# Comparing substitutions in a minibinder against elongation factor Tu

The surface that the binder covered on bacterial elongation factor Tu consisted of strands bordered by loops, with aliphatic and aromatic side chains lying among polar and charged ones.

Target sequence: MSNLDFTIGCTVTFFSKKRTSLPNLNYGMYCPHFVIKGTEEYLSINFIDGEDVIFDKEIGANALPLYETVDYSALQAGTEFFIMEGGNVVGEGIVKEIFQHKPHEKK

Starting sequence of the 69-residue minibinder: DRSLRAVLKELIAQSRSEEDLERRVRRYFRRRVGPAEAAKVARRVMALYYLAVRLLGGKGFDAVKRALQ

Predicted starting complex, target first:
Amino acid sequence: MSNLDFTIGCTVTFFSKKRTSLPNLNYGMYCPHFVIKGTEEYLSINFIDGEDVIFDKEIGANALPLYETVDYSALQAGTEFFIMEGGNVVGEGIVKEIFQHKPHEKK
Amino acid sequence: DRSLRAVLKELIAQSRSEEDLERRVRRYFRRRVGPAEAAKVARRVMALYYLAVRLLGGKGFDAVKRALQ
């Protein structure tokens, strides 16, 4: 599995004390990092849609992996992560499902 | 500026097939954000399309088009 043909379905919470404005998840322009809790590896991602963000409330969102050279394999249903903007922990989330875009080899 | 979902909804309504949709999405962004960003943004819109296919039980283009109208 070497390509970027999957979507990370997740729920996320953004912290009011860590950001002054709400991120927009729906324009394809917000590319923070996920850091799996208990690790130090930054995973570059791009949010592609989500519910309107309300600070400190869990909302649904979808994100794409960004780089073929990054190993996203640890992101599985149930994986918990921090959302990072540089060294700032702006939120957290949990993976709900990994959606393969073209699962032709699966059936 | 428009959400990726809004772009998908507009272009799928004009499209006759998944292949036609992909061509229209790529053309739409080439004309608007230039060649450096066009492929990246188009990939994001097509990912939303594939997510919709998944959510409709893997049914094809026609089912997704109907669902978004």

Near the binder's N-terminus, Ser3 and Leu4 lay against the target loop containing Asn26 and Tyr27, while Arg5 formed a salt bridge with target Asp49. The binder's third helix crossed target Ile48, Leu64 and Phe99 and reached the loop bearing His101 and Lys102.

All structures and effects described here came from a model's prediction and rating of the interface, and none was measured. Each candidate was made from the parent, the best design up to that point, and compared with it. Substitutions were always in the binder.

## Candidate 1

With isoleucine in place of Ala47 and lysine in place of Arg54, the candidate scored below its parent. Ala47 had rested against target Leu64, while Arg54 had touched target Phe99 and formed a salt bridge with Glu97. The model could not place the variant reliably. Either crowding at 47 or a disturbed charge pair could have been responsible.

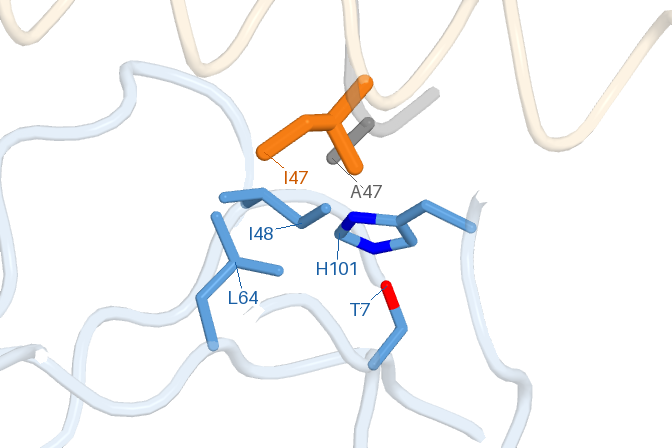
Isoleucine in place of Ala47, with the old side chain gray, the new one orange, and target Thr7, Ile48, Leu64 and His101 blue. Dashes in these pictures mark polar contacts in a single prediction; a bond that most other predictions lack is treated as absent in the text.

## Candidate 2

Glutamine in place of Asp1 and valine in place of Leu51 made binding more likely, by the model, and both were carried forward. Gln1 settled against target Tyr27, which aspartate had only grazed. The shorter Val51 kept leucine's contacts with target Asn62 and Phe99, and binder Arg43 gained contact with target Leu64. Neither substitution could be credited separately.

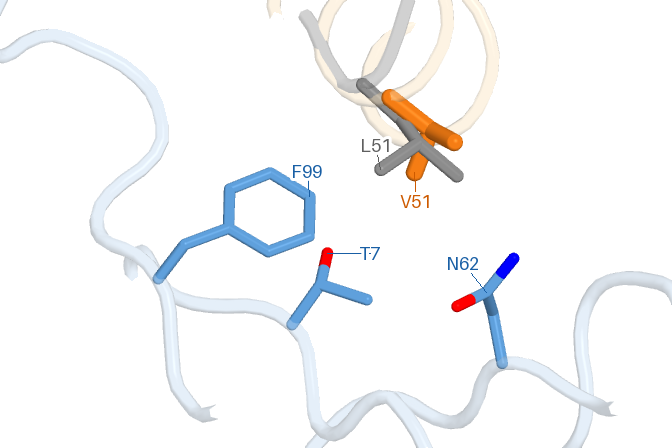
Valine in place of Leu51, beside target Thr7, Asn62 and Phe99.

## Candidate 3

Tyrosine in place of Val51 scored below the parent. It hydrogen-bonded to target Glu97 and stayed against Phe99, which binder Tyr50 now also touched, but it lost target Asn62. The new hydrogen bond apparently did not compensate for fitting a large ring where a compact side chain had sat.

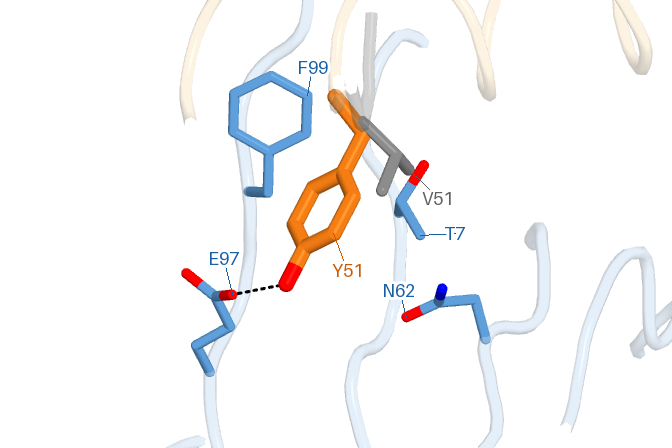
Tyrosine in place of Val51, with target Thr7, Asn62, Glu97 and Phe99.

## Candidate 4

Phenylalanine in place of Gln1, together with tyrosine in place of Leu4, scored far below the parent. Gln1 had touched target Tyr27. Binder Leu4 had shared a backbone hydrogen bond with target Asn26 and nestled against Tyr27, Gly28 and Ile48. No dependable arrangement emerged, suggesting that this loop accommodated at least one of the new rings poorly.

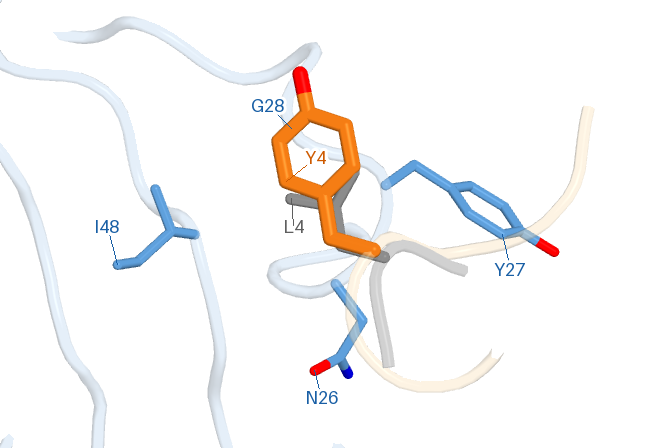
Tyrosine in place of binder Leu4, near target Asn26, Tyr27, Gly28 and Ile48.

## Candidate 5

The model judged binding less likely with phenylalanine in place of Leu4. The ring only brushed target Asn26 and Ile48, the backbone hydrogen bond disappeared, and binder Gln1 lost target Tyr27. Since leucine and phenylalanine are both hydrophobic, size and shape probably made the difference.

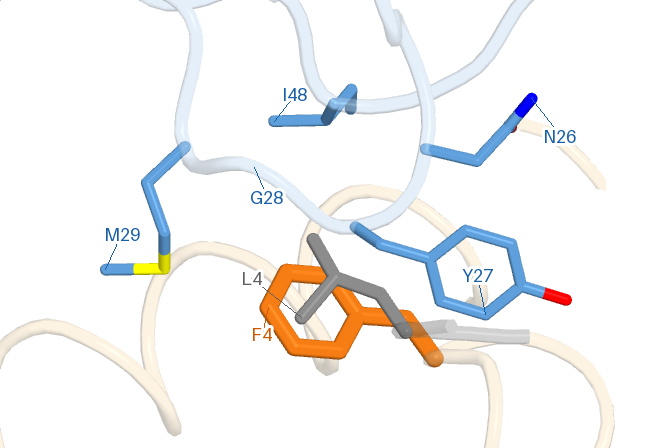
Phenylalanine in place of binder Leu4, with target Asn26 through Met29 and Ile48.

## Candidate 6

A candidate carrying aspartate in place of Ser3 and tyrosine in place of Leu48 scored below the parent. Ser3 had lain against target Asn26 and Tyr27, and Leu48 against target Ile48 and Asp49. The variant's position on the target was uncertain, so its contacts could not show whether added charge or added bulk was at fault.

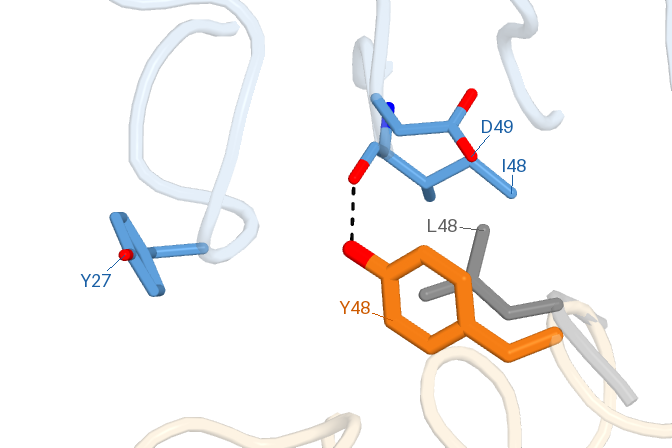
Tyrosine in place of Leu48, near target Tyr27, Ile48 and Asp49.

## Candidate 7

Alanine in place of Val51 left the design less likely to bind, by the model. Valine had reached target Asn62 and Phe99, whereas the alanine variant found no well-defined placement. A lone methyl group was presumably too small to cover this patch, much as tyrosine had seemed too large.

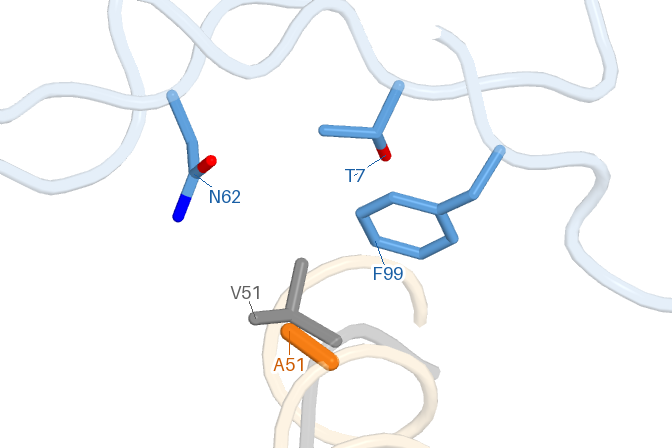
Alanine in place of Val51, facing target Thr7, Asn62 and Phe99.

## Candidate 8

Pairing phenylalanine in place of Leu4 with valine in place of Leu48 gave a score below the parent's. This time Phe4 kept the backbone hydrogen bond to target Asn26 and the contacts with Tyr27 and Gly28, but lost Ile48. Val48 retained target Ile48 and lost Asp49. Each replacement thus covered less of the target than its leucine had.

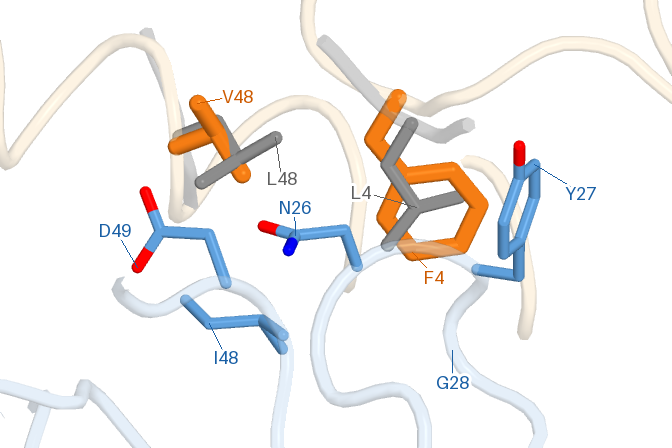
Phenylalanine in place of binder Leu4 and valine in place of Leu48, with target Asn26, Tyr27, Gly28, Ile48 and Asp49.

## Candidate 9

With glutamate in place of Arg2 and valine in place of Ala47, the design scored far below the parent. Arg2 had only skimmed target Tyr27, while Ala47 had sat directly against target Leu64. The predicted complex was unreliable, and this pair alone could not separate the charge reversal from the added branching.

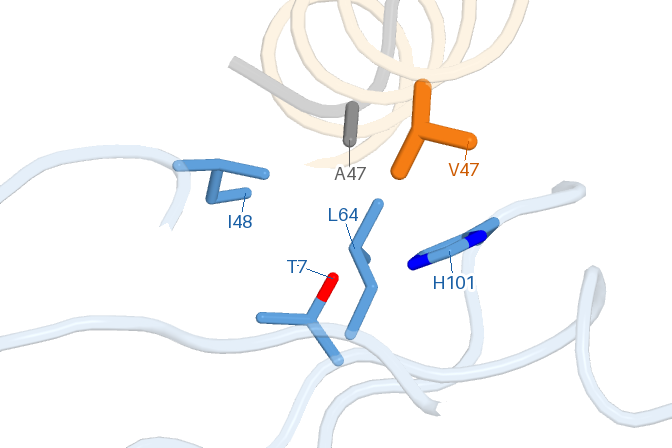
Valine in place of Ala47, among target Thr7, Ile48, Leu64 and His101.

## Candidate 10

Glutamate in place of Arg2, on its own, scored above the parent and was kept. Like arginine, it hardly met target Tyr27. Elsewhere, binder Leu55 gained target Phe99 and binder Leu4 lost target Gly28, shifts that did not clearly explain the improvement. The result did point to Val47 as the liability in candidate 9.

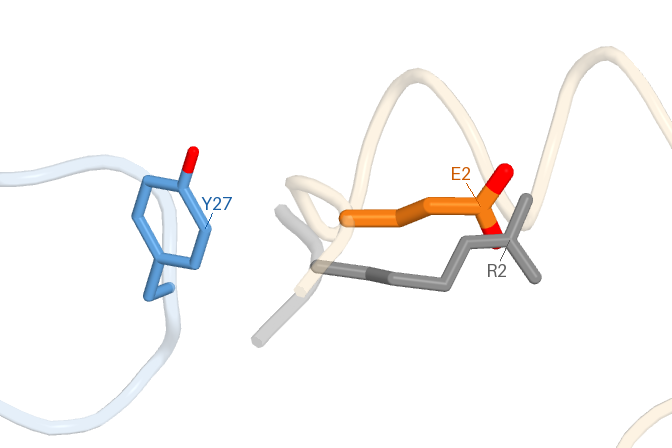
Glutamate in place of Arg2, near target Tyr27.

## Candidate 11

Histidine in place of Ser3 and aspartate in place of Val53 made binding far less likely, by the model. Ser3 had fitted against target Asn26 and Tyr27, Val53 had made no consistent target contact, and the variant could not be positioned with confidence. Histidine may have crowded the loop, or aspartate, a poor helix former, may have unsettled the third helix.

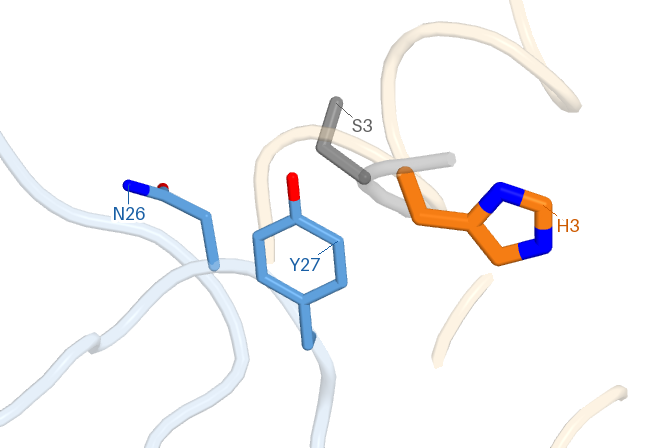
Histidine in place of Ser3, overlaid on the parent's pose beside target Asn26 and Tyr27.

## Candidate 12

The candidate with leucine in place of Val41 and asparagine in place of Arg44 scored above the parent and succeeded it. Leu41 reached target Gly28, whereas valine had lacked a steady partner. Asn44 kept a hydrogen bond to target Asn46 and contact with Ile48, but gave up arginine's contact with Leu64 and its bond to the Gly28 backbone. Binder Lys40 now bonded to that backbone, binder Leu4 regained Gly28, and Tyr50 met target Phe99. Binder Arg43 and Leu55 lost target Leu64 and Phe99, respectively. Either substitution could have driven the gain.

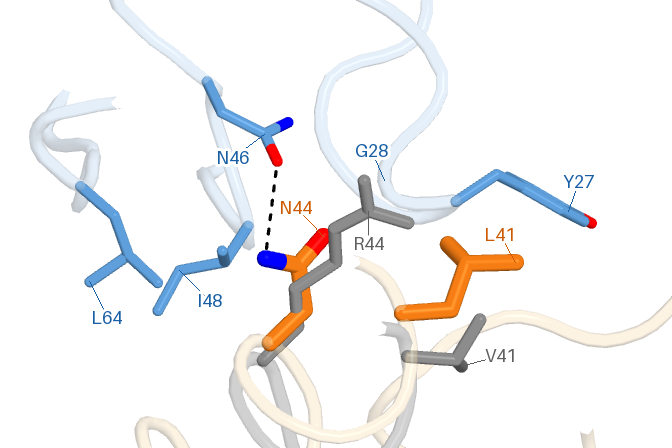
Asparagine in place of Arg44 and leucine in place of Val41, with target Tyr27, Gly28, Asn46, Ile48 and Leu64.

## Candidate 13

Threonine in place of Asn44 and phenylalanine in place of Tyr50 together scored far below the parent. Thr44 preserved asparagine's contacts. Phe50 stayed against target His101 and Lys102 but lost Phe99 and the hydrogen bond to Lys102, while binder Leu4 lost target Ile48. The missing hydroxyl was one plausible cause, and threonine's branching close to the helix backbone was another.

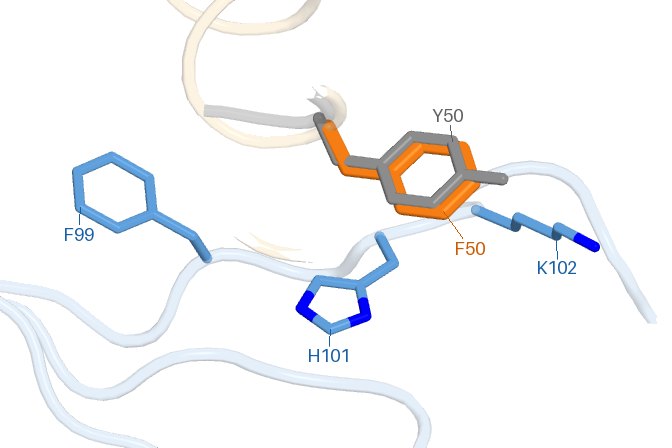
Phenylalanine in place of Tyr50, beside target Phe99, His101 and Lys102.

## Candidate 14

Methionine in place of Leu41 scored about level with the parent, which was retained. Leucine's contact with target Gly28 gave way to glancing contacts with Tyr27 and Gly28, and binder Lys40 gained a hydrogen bond to target Asn46. These changes may have offset each other.

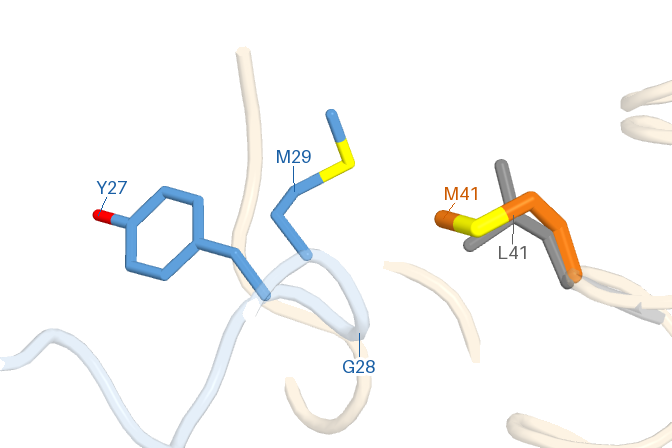
Methionine in place of Leu41, near target Tyr27, Gly28 and Met29.

## Candidate 15

By the model, the design was far less likely to bind with lysine in place of Ala47. Alanine's methyl group had lain against target Leu64, and lysine yielded no trustworthy complex. Together with the isoleucine and valine candidates, this suggested a site too tight for larger side chains, with burial of a charge a possible extra cost.

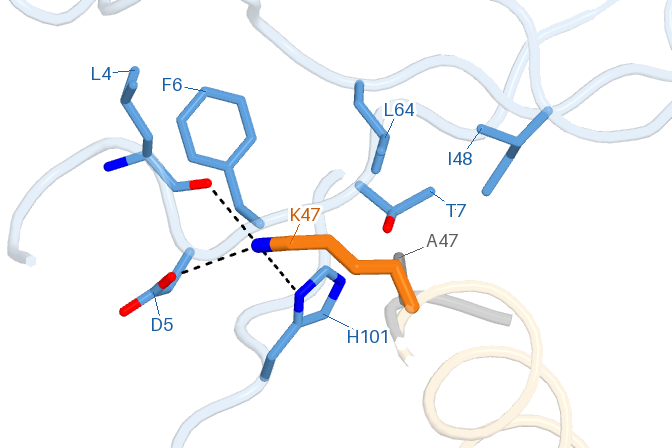
Lysine in place of Ala47, with target residues including Thr7, Ile48, Leu64 and His101.

## Candidate 16

Aspartate in place of Glu19, combined with phenylalanine in place of Leu48, scored far below the parent. Neither residue at 19 engaged the target steadily. Phe48 kept target Asp49 but lost Ile48, binder Arg5 lost its salt bridge to Asp49, and Tyr50 left target Phe99. The ring seemed the likelier cause, although it was not tested alone.

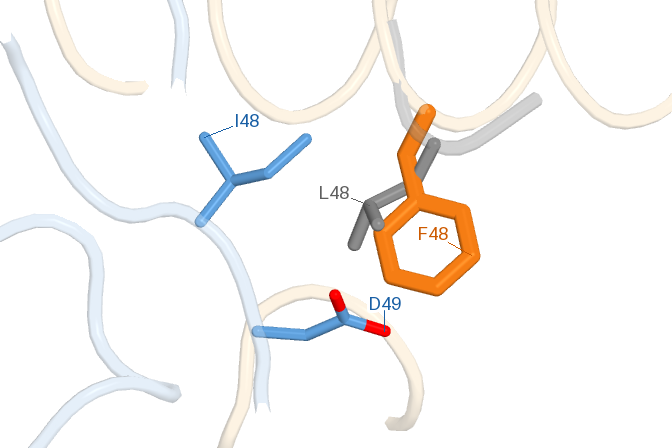
Phenylalanine in place of Leu48, beside target Ile48 and Asp49.

## Candidate 17

Alanine in place of Asn44 scored above the parent and was adopted. It gave up the hydrogen bond to target Asn46 but still touched Ile48. Binder Arg43 regained target Leu64 and a hydrogen bond to the backbone of target Leu4. Binder Arg54 traded its salt bridge with target Glu97 for a bond to the Gln100 backbone, and Tyr50 lost target Phe99. Small, helix-favoring alanine may have let the helix seat better.

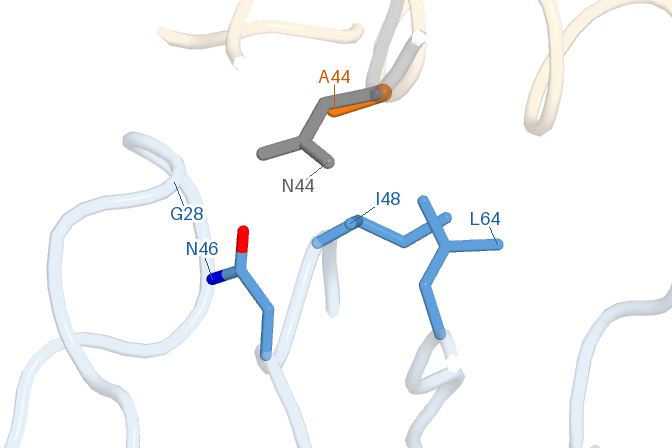
Alanine in place of Asn44, with target Gly28, Asn46, Ile48 and Leu64.

## What the predictions favored

Candidate 17 was the best design overall, scoring far above the start with a confidently predicted interface. It carried five substitutions: Gln1, Glu2, Leu41, Ala44 and Val51.

Final sequence: QESLRAVLKELIAQSRSEEDLERRVRRYFRRRVGPAEAAKLARAVMALYYVAVRLLGGKGFDAVKRALQ

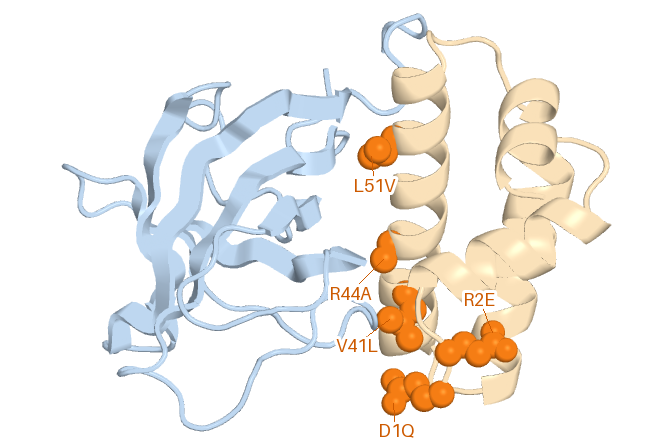
The final complex, with the target pale blue, the binder pale orange and side chains that differ from the start as orange spheres.

Over the target's strands, the predictions favored compact, nonpolar binder side chains: alanine at 44 and 47 against target Ile48 and Leu64, leucine at 48 across target Ile48 and Asp49, and valine at 51 against target Thr7 and Phe99. At the target's Asn26 to Gly28 loop, they favored leucine at binder position 4, alongside Gln1, Glu2 and Ser3, with either leucine or methionine at 41.

Around this center, long basic side chains supplied the modelled polar contacts. Binder Arg5 paired with target Asp49, while Lys40, Arg43 and Arg54 bonded to the target's backbone. Binder Tyr50 lay against target His101 and Lys102, and Leu55 against target Phe99.

The clearest things to avoid were bulk at binder position 47, an aromatic ring at 4, and either alanine or tyrosine at 51. Replacing Ser3, Leu48 or Tyr50 was also disfavored, though only in paired substitutions. At the center of this surface, a close fit appeared to matter more to predicted binding than an extra hydrogen bond.